Biochemist: The target is an Sm protein from Parabasalia: MSEKPMPQDYIRLSMEKRVKVKVQEGQELEGVLHAYDEHYNIILGDVLESIMGLDKNGKFIPVRQNQIDMLFVRGDRIVSIATI

The starting antibody Fv, numbered sequentially along each chain, is: VH: QVQLVQSGAEVKKPGASVKLSCKASGYTSTYPLIHWVRQAPGQSLEWLGWIILKRGTTQYSQKFQDRVTITRDTSARTSYMELSSLRSGDTAVYFCARPLGLSQPGGFAYWGKGTLVTVSS VL: DIQMTQSPDSLAVSLGERATINCKSSQSLYSLLTGENALAWYQQKPGQPPKVLIYWASTRESGVPDRFSASGSGTDFTLTISSLQAADVAVYYCHQGLNMRPTFGQGTKVEIK

Structural biologist: Every structure and outcome here is computed rather than measured.

Biochemist: The first trial is heavy-chain P105→I in CDR-H3, where proline rests on target F72. Would the binder be predicted to hold on more firmly?

Structural biologist: Yes, and this becomes the current lead. Isoleucine keeps F72 and reaches target I43, probably covering more of this hydrophobic patch. Heavy-chain S103 also gains a hydrogen bond to target N41.

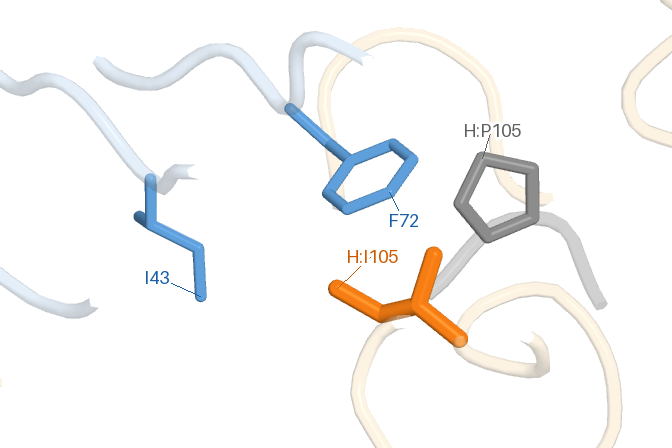
Heavy-chain P105→I beside target I43 and F72, with the old side chain gray, the new one orange and target residues blue. Each close-up shows one of several predicted models, with close polar atoms joined by dashes; the text goes by what most predictions agree on, which may be fewer bonds.

Biochemist: Light-chain P102, in CDR-L3, has no stable target contact. Can P102→Y out-bind the current lead?

Structural biologist: It is predicted to, so we keep it. Tyrosine makes no stable contact either. New packing appears elsewhere, including light-chain N99 on target I68, so the benefit may be indirect.

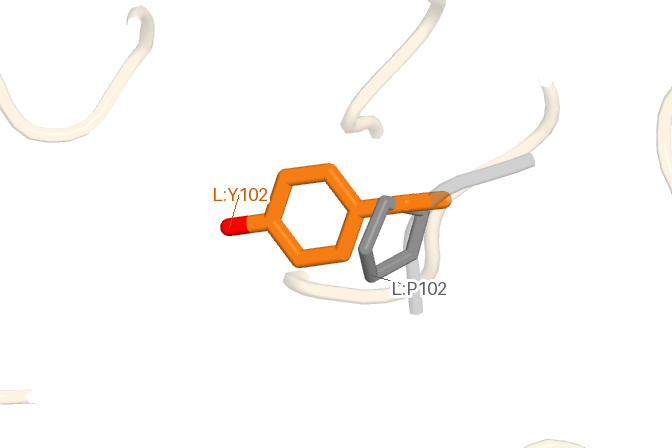
Light-chain P102→Y, with no target residue close enough to draw.

Biochemist: Heavy-chain I52, in CDR-H2, touches target H34. Does I52→L gain or lose affinity?

Structural biologist: Neither in the prediction, so isoleucine stays. Leucine adds target A35 and I43, but heavy-chain R55 and T57 lose contacts, perhaps cancelling the benefit.

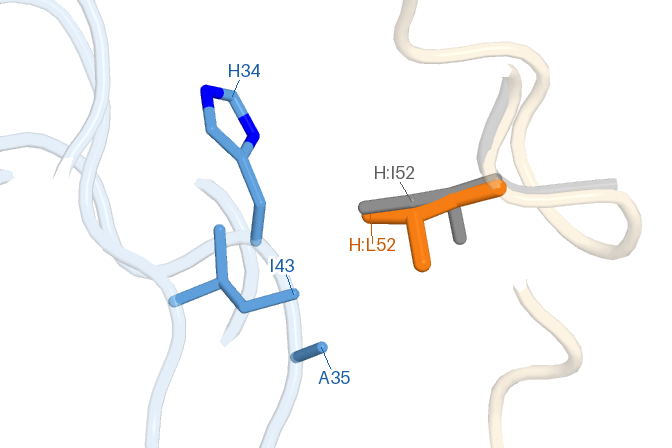
Heavy-chain I52→L with target H34, A35 and I43.

Biochemist: Light-chain T34, in CDR-L1, lies against target F72, and its backbone hydrogen-bonds to target R74. Would T34→V hold more firmly?

Structural biologist: No, the modelled grip is about the same, and threonine stays. Valine preserves both interactions and adds packing on R74, suggesting that the hydroxyl is dispensable.

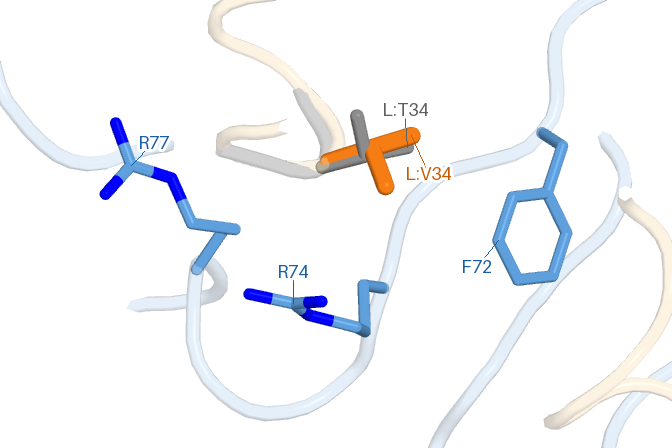
Light-chain T34→V with target F72, R74 and R77.

Biochemist: Heavy-chain Y31, in CDR-H1, covers target M15, A35 and Y36. Can Y31→S beat the current lead?

Structural biologist: No, it is predicted to tie, leaving the lead unchanged. Serine gives up all that packing, so the ring apparently contributes little.

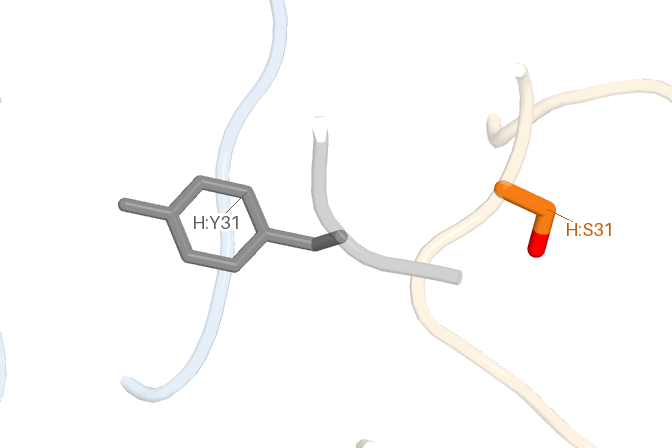
Heavy-chain Y31→S, with no target residue near enough to show.

Biochemist: Heavy-chain L102, in CDR-H3, sits against target A35, Y36, D37, N41 and I43. Does L102→D gain or lose affinity?

Structural biologist: It loses a great deal of predicted affinity. Aspartate hydrogen-bonds to target H39 but abandons most of leucine's packing and brings negative charge near target D37 and E38. Both probably hurt.

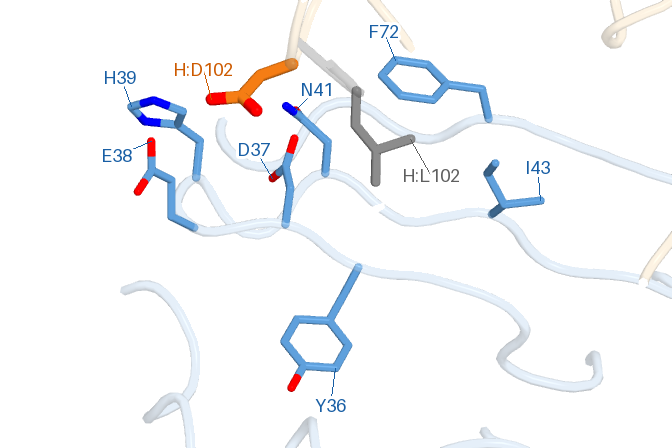
Heavy-chain L102→D with target Y36, D37, E38, H39, N41, I43 and F72.

Biochemist: Would uncharged heavy-chain L102→N, replacing that same leucine, hold more firmly than the current lead?

Structural biologist: No, far less firmly in the model, so leucine stays. Asparagine offers only a backbone hydrogen bond to target N41. Repulsion cannot explain this result, which points to lost nonpolar packing as the shared problem.

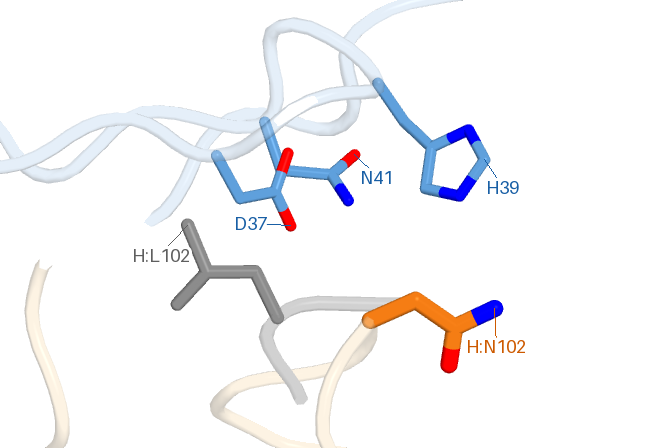
Heavy-chain L102→N with target D37, H39 and N41.

Biochemist: Next come heavy-chain L102→V and S103→A with light-chain L33→I. Heavy-chain S103 hydrogen-bonds to target N41. Light-chain L33 touches target V23, L29, L71 and V73 and bonds backbone to backbone with target R74. Can this variant out-bind the current lead?

Structural biologist: No, its predicted binding falls far short. Valine reaches only target Y36 and D37, alanine trades the N41 bond for contact with target F72, and isoleucine loses V23 and the R74 bond. Any of these could be responsible.

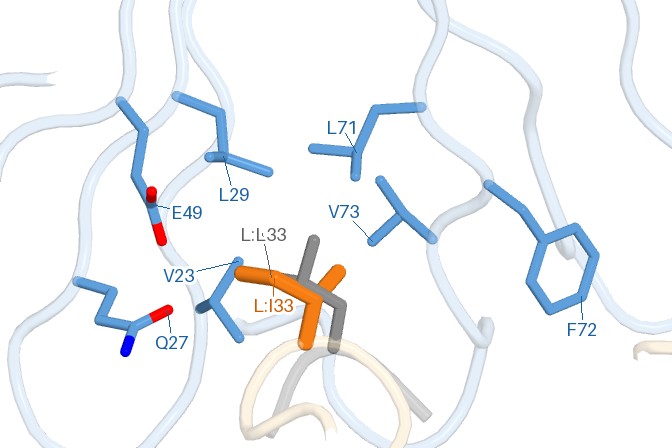
Light-chain L33→I with target V23, Q27, L29, E49, L71, F72 and V73.

Biochemist: Now heavy-chain W50→F and L102→Y with light-chain L32→E. Heavy-chain W50 touches target M70. Light-chain L32 touches target E25 and Q27, and its backbone bonds to target R77. Is affinity gained or lost?

Structural biologist: Neither; predicted affinity is conserved, and the lead stands. Phenylalanine keeps M70, while tyrosine retains most of the heavy-chain leucine's contacts and adds target F72. Glutamate forms a salt bridge with R77 but sits near the like-charged E25. A large ring seems tolerable at heavy-chain 102, though gains and losses could be masking each other.

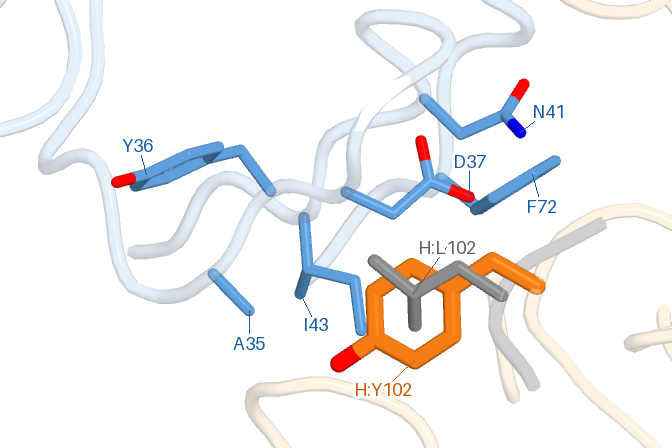
Heavy-chain L102→Y with target A35, Y36, D37, N41, I43 and F72.

Biochemist: Heavy-chain I52→L returns, with light-chain L33→S and G35→A. The isoleucine touches target H34, the leucine lies on the hydrophobic patch around target L71, and the glycine only grazes target R77. Would this hold more firmly?

Structural biologist: Yes, according to the prediction, and all three carry forward. Serine keeps target L71, V73 and the R74 backbone bond, adding hydrogen bonds to target Q27 through its own backbone and to the backbone of target F72. Alanine settles against R77, and the new leucine again adds target A35 and I43. Since I52→L alone ties, the light-chain pair probably matters, but neither is tested separately.

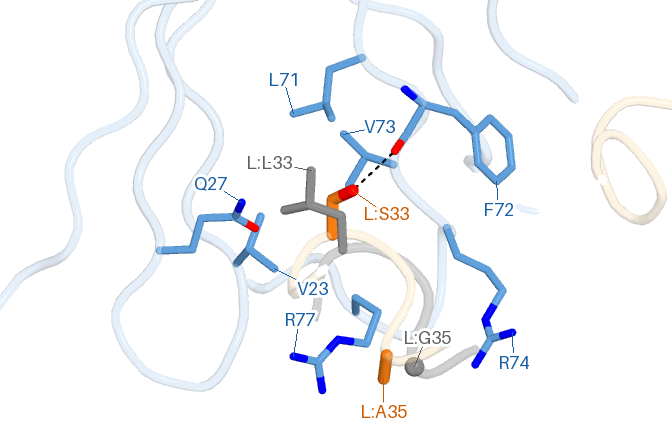
Light-chain L33→S and G35→A with target V23, Q27, L71, F72, V73, R74 and R77.

Biochemist: Heavy-chain S103 hydrogen-bonds to target N41. Can S103→Q beat the current lead?

Structural biologist: No, the prediction is a tie, so serine stays. Glutamine keeps the bond and touches target H39, apparently to little effect.

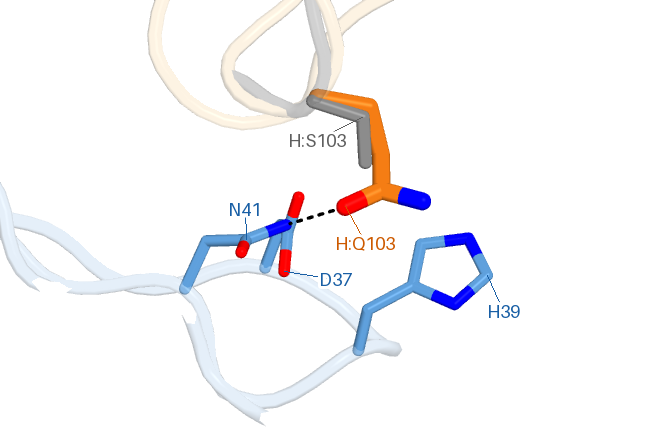
Heavy-chain S103→Q with target D37, H39 and N41.

Biochemist: Consider light-chain A35→Y, E36→Q and M100→N. The alanine touches target R77, the glutamate forms a salt bridge with target R74, and the methionine lies on target I43, M70 and F72. Does affinity rise or fall?

Structural biologist: Predicted affinity falls sharply, and the lead stands. The complex cannot be modelled reliably, so new contacts are unknown. Crowding by tyrosine, a missing charge and polar asparagine on a greasy patch are all plausible causes.

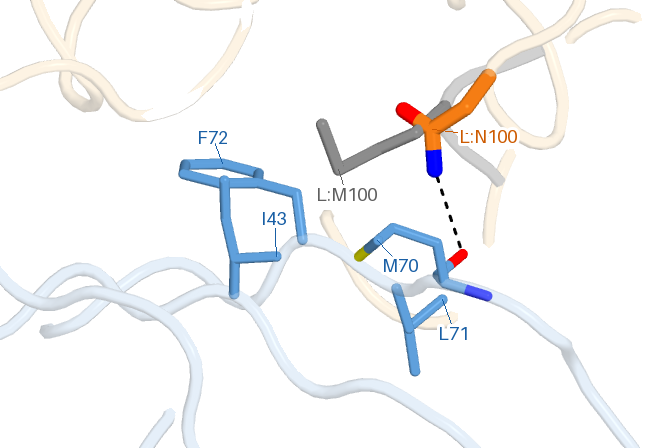
Light-chain M100→N with target I43, M70, L71 and F72.

Biochemist: Next is heavy-chain R55→L with light-chain S31→K and S33→G. The arginine touches target M15, light-chain S31 has no stable contact, and light-chain S33 touches target L71 and V73 amid its hydrogen bonds. Would this hold more firmly?

Structural biologist: No, less firmly in the model, so none is kept. Lysine gains a salt bridge to target E49, but glycine loses the packing and the bond to target F72. The new leucine touches target H34, while heavy-chain L52 loses its contacts. These losses may outweigh the salt bridge.

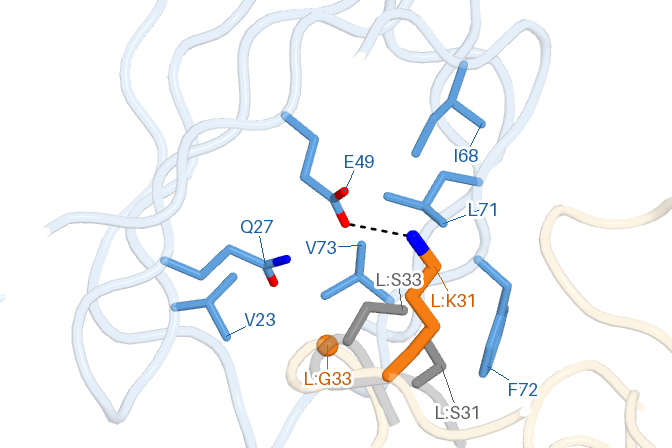
Light-chain S33→G and S31→K with target V23, Q27, E49, I68, L71, F72 and V73.

Biochemist: Heavy-chain T57, in CDR-H2, rests on target H34 and M70. Can T57→L out-bind the current lead?

Structural biologist: No, predicted binding is level, and threonine stays. Leucine touches the same residues, so its extra bulk seems to add little.

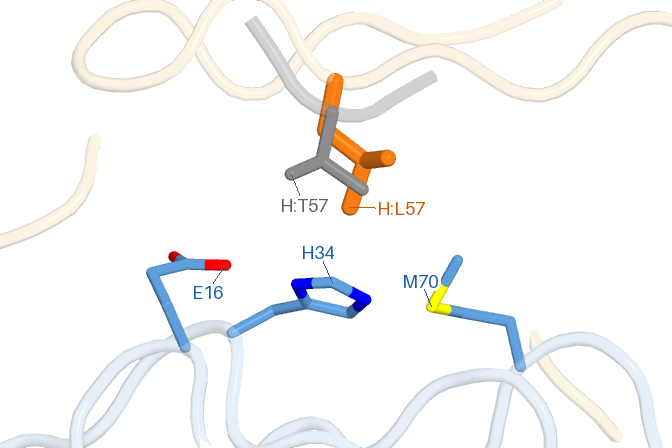
Heavy-chain T57→L with target E16, H34 and M70.

Biochemist: Now heavy-chain L52→A, R55→L and I105→L. The leucine touches target H34, A35 and I43, the arginine target M15, and the isoleucine target F72. Is affinity gained or lost?

Structural biologist: The prediction is a loss, so the lead stands. Alanine makes no stable contact, although heavy-chain L55 reaches target M15, E16 and H34, and heavy-chain L105 keeps F72. Both variants containing R55→L decline, but both also lose packing at heavy-chain 52, so the cause is unresolved.

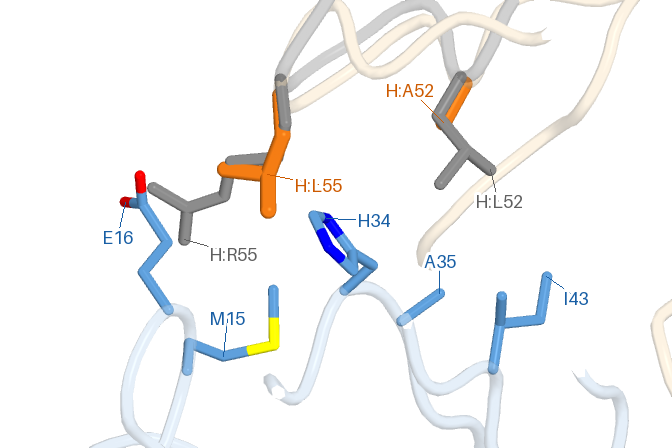
Heavy-chain R55→L and L52→A with target M15, E16, H34, A35 and I43.

Biochemist: Which design is best overall?

Structural biologist: The one with heavy-chain I52→L and P105→I plus light-chain L33→S, G35→A and P102→Y, predicted to bind far better than the start: VH: QVQLVQSGAEVKKPGASVKLSCKASGYTSTYPLIHWVRQAPGQSLEWLGWILLKRGTTQYSQKFQDRVTITRDTSARTSYMELSSLRSGDTAVYFCARPLGLSQIGGFAYWGKGTLVTVSS VL: DIQMTQSPDSLAVSLGERATINCKSSQSLYSLSTAENALAWYQQKPGQPPKVLIYWASTRESGVPDRFSASGSGTDFTLTISSLQAADVAVYYCHQGLNMRYTFGQGTKVEIK

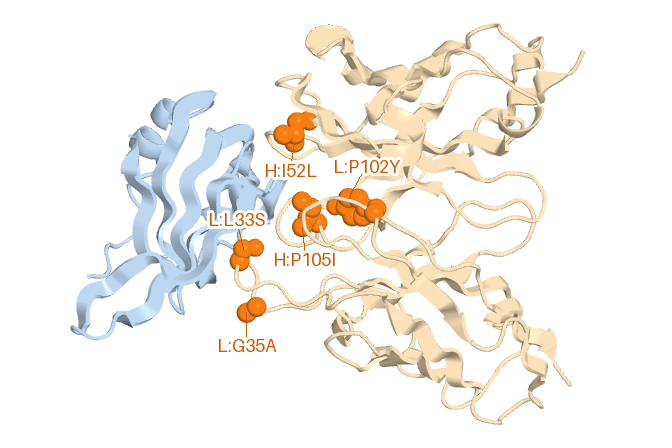
The final complex, with the target pale blue, the binder pale orange and the changed side chains as orange spheres.

Biochemist: What does this target want from a binder?

Structural biologist: The predictions favor nonpolar cover over target I43, M70 and F72, supplied by heavy-chain W50, L52 and I105 and light-chain M100. Heavy-chain 102 prefers leucine, or possibly tyrosine, against target D37 and N41; avoid aspartate and asparagine there.

In the light chain, they favor hydrogen bonds from CDR-L1 to target Q27, F72, R74 and R77, with serine at 33, alanine at 35 and glutamate at 36, although that evidence comes from combined mutations. Light-chain 102 favors tyrosine over proline. Heavy-chain 31, 57 and 103 and light-chain 34 tolerate the substitutions tried, but be wary of stripping heavy-chain 52 or light-chain 33 of their packing.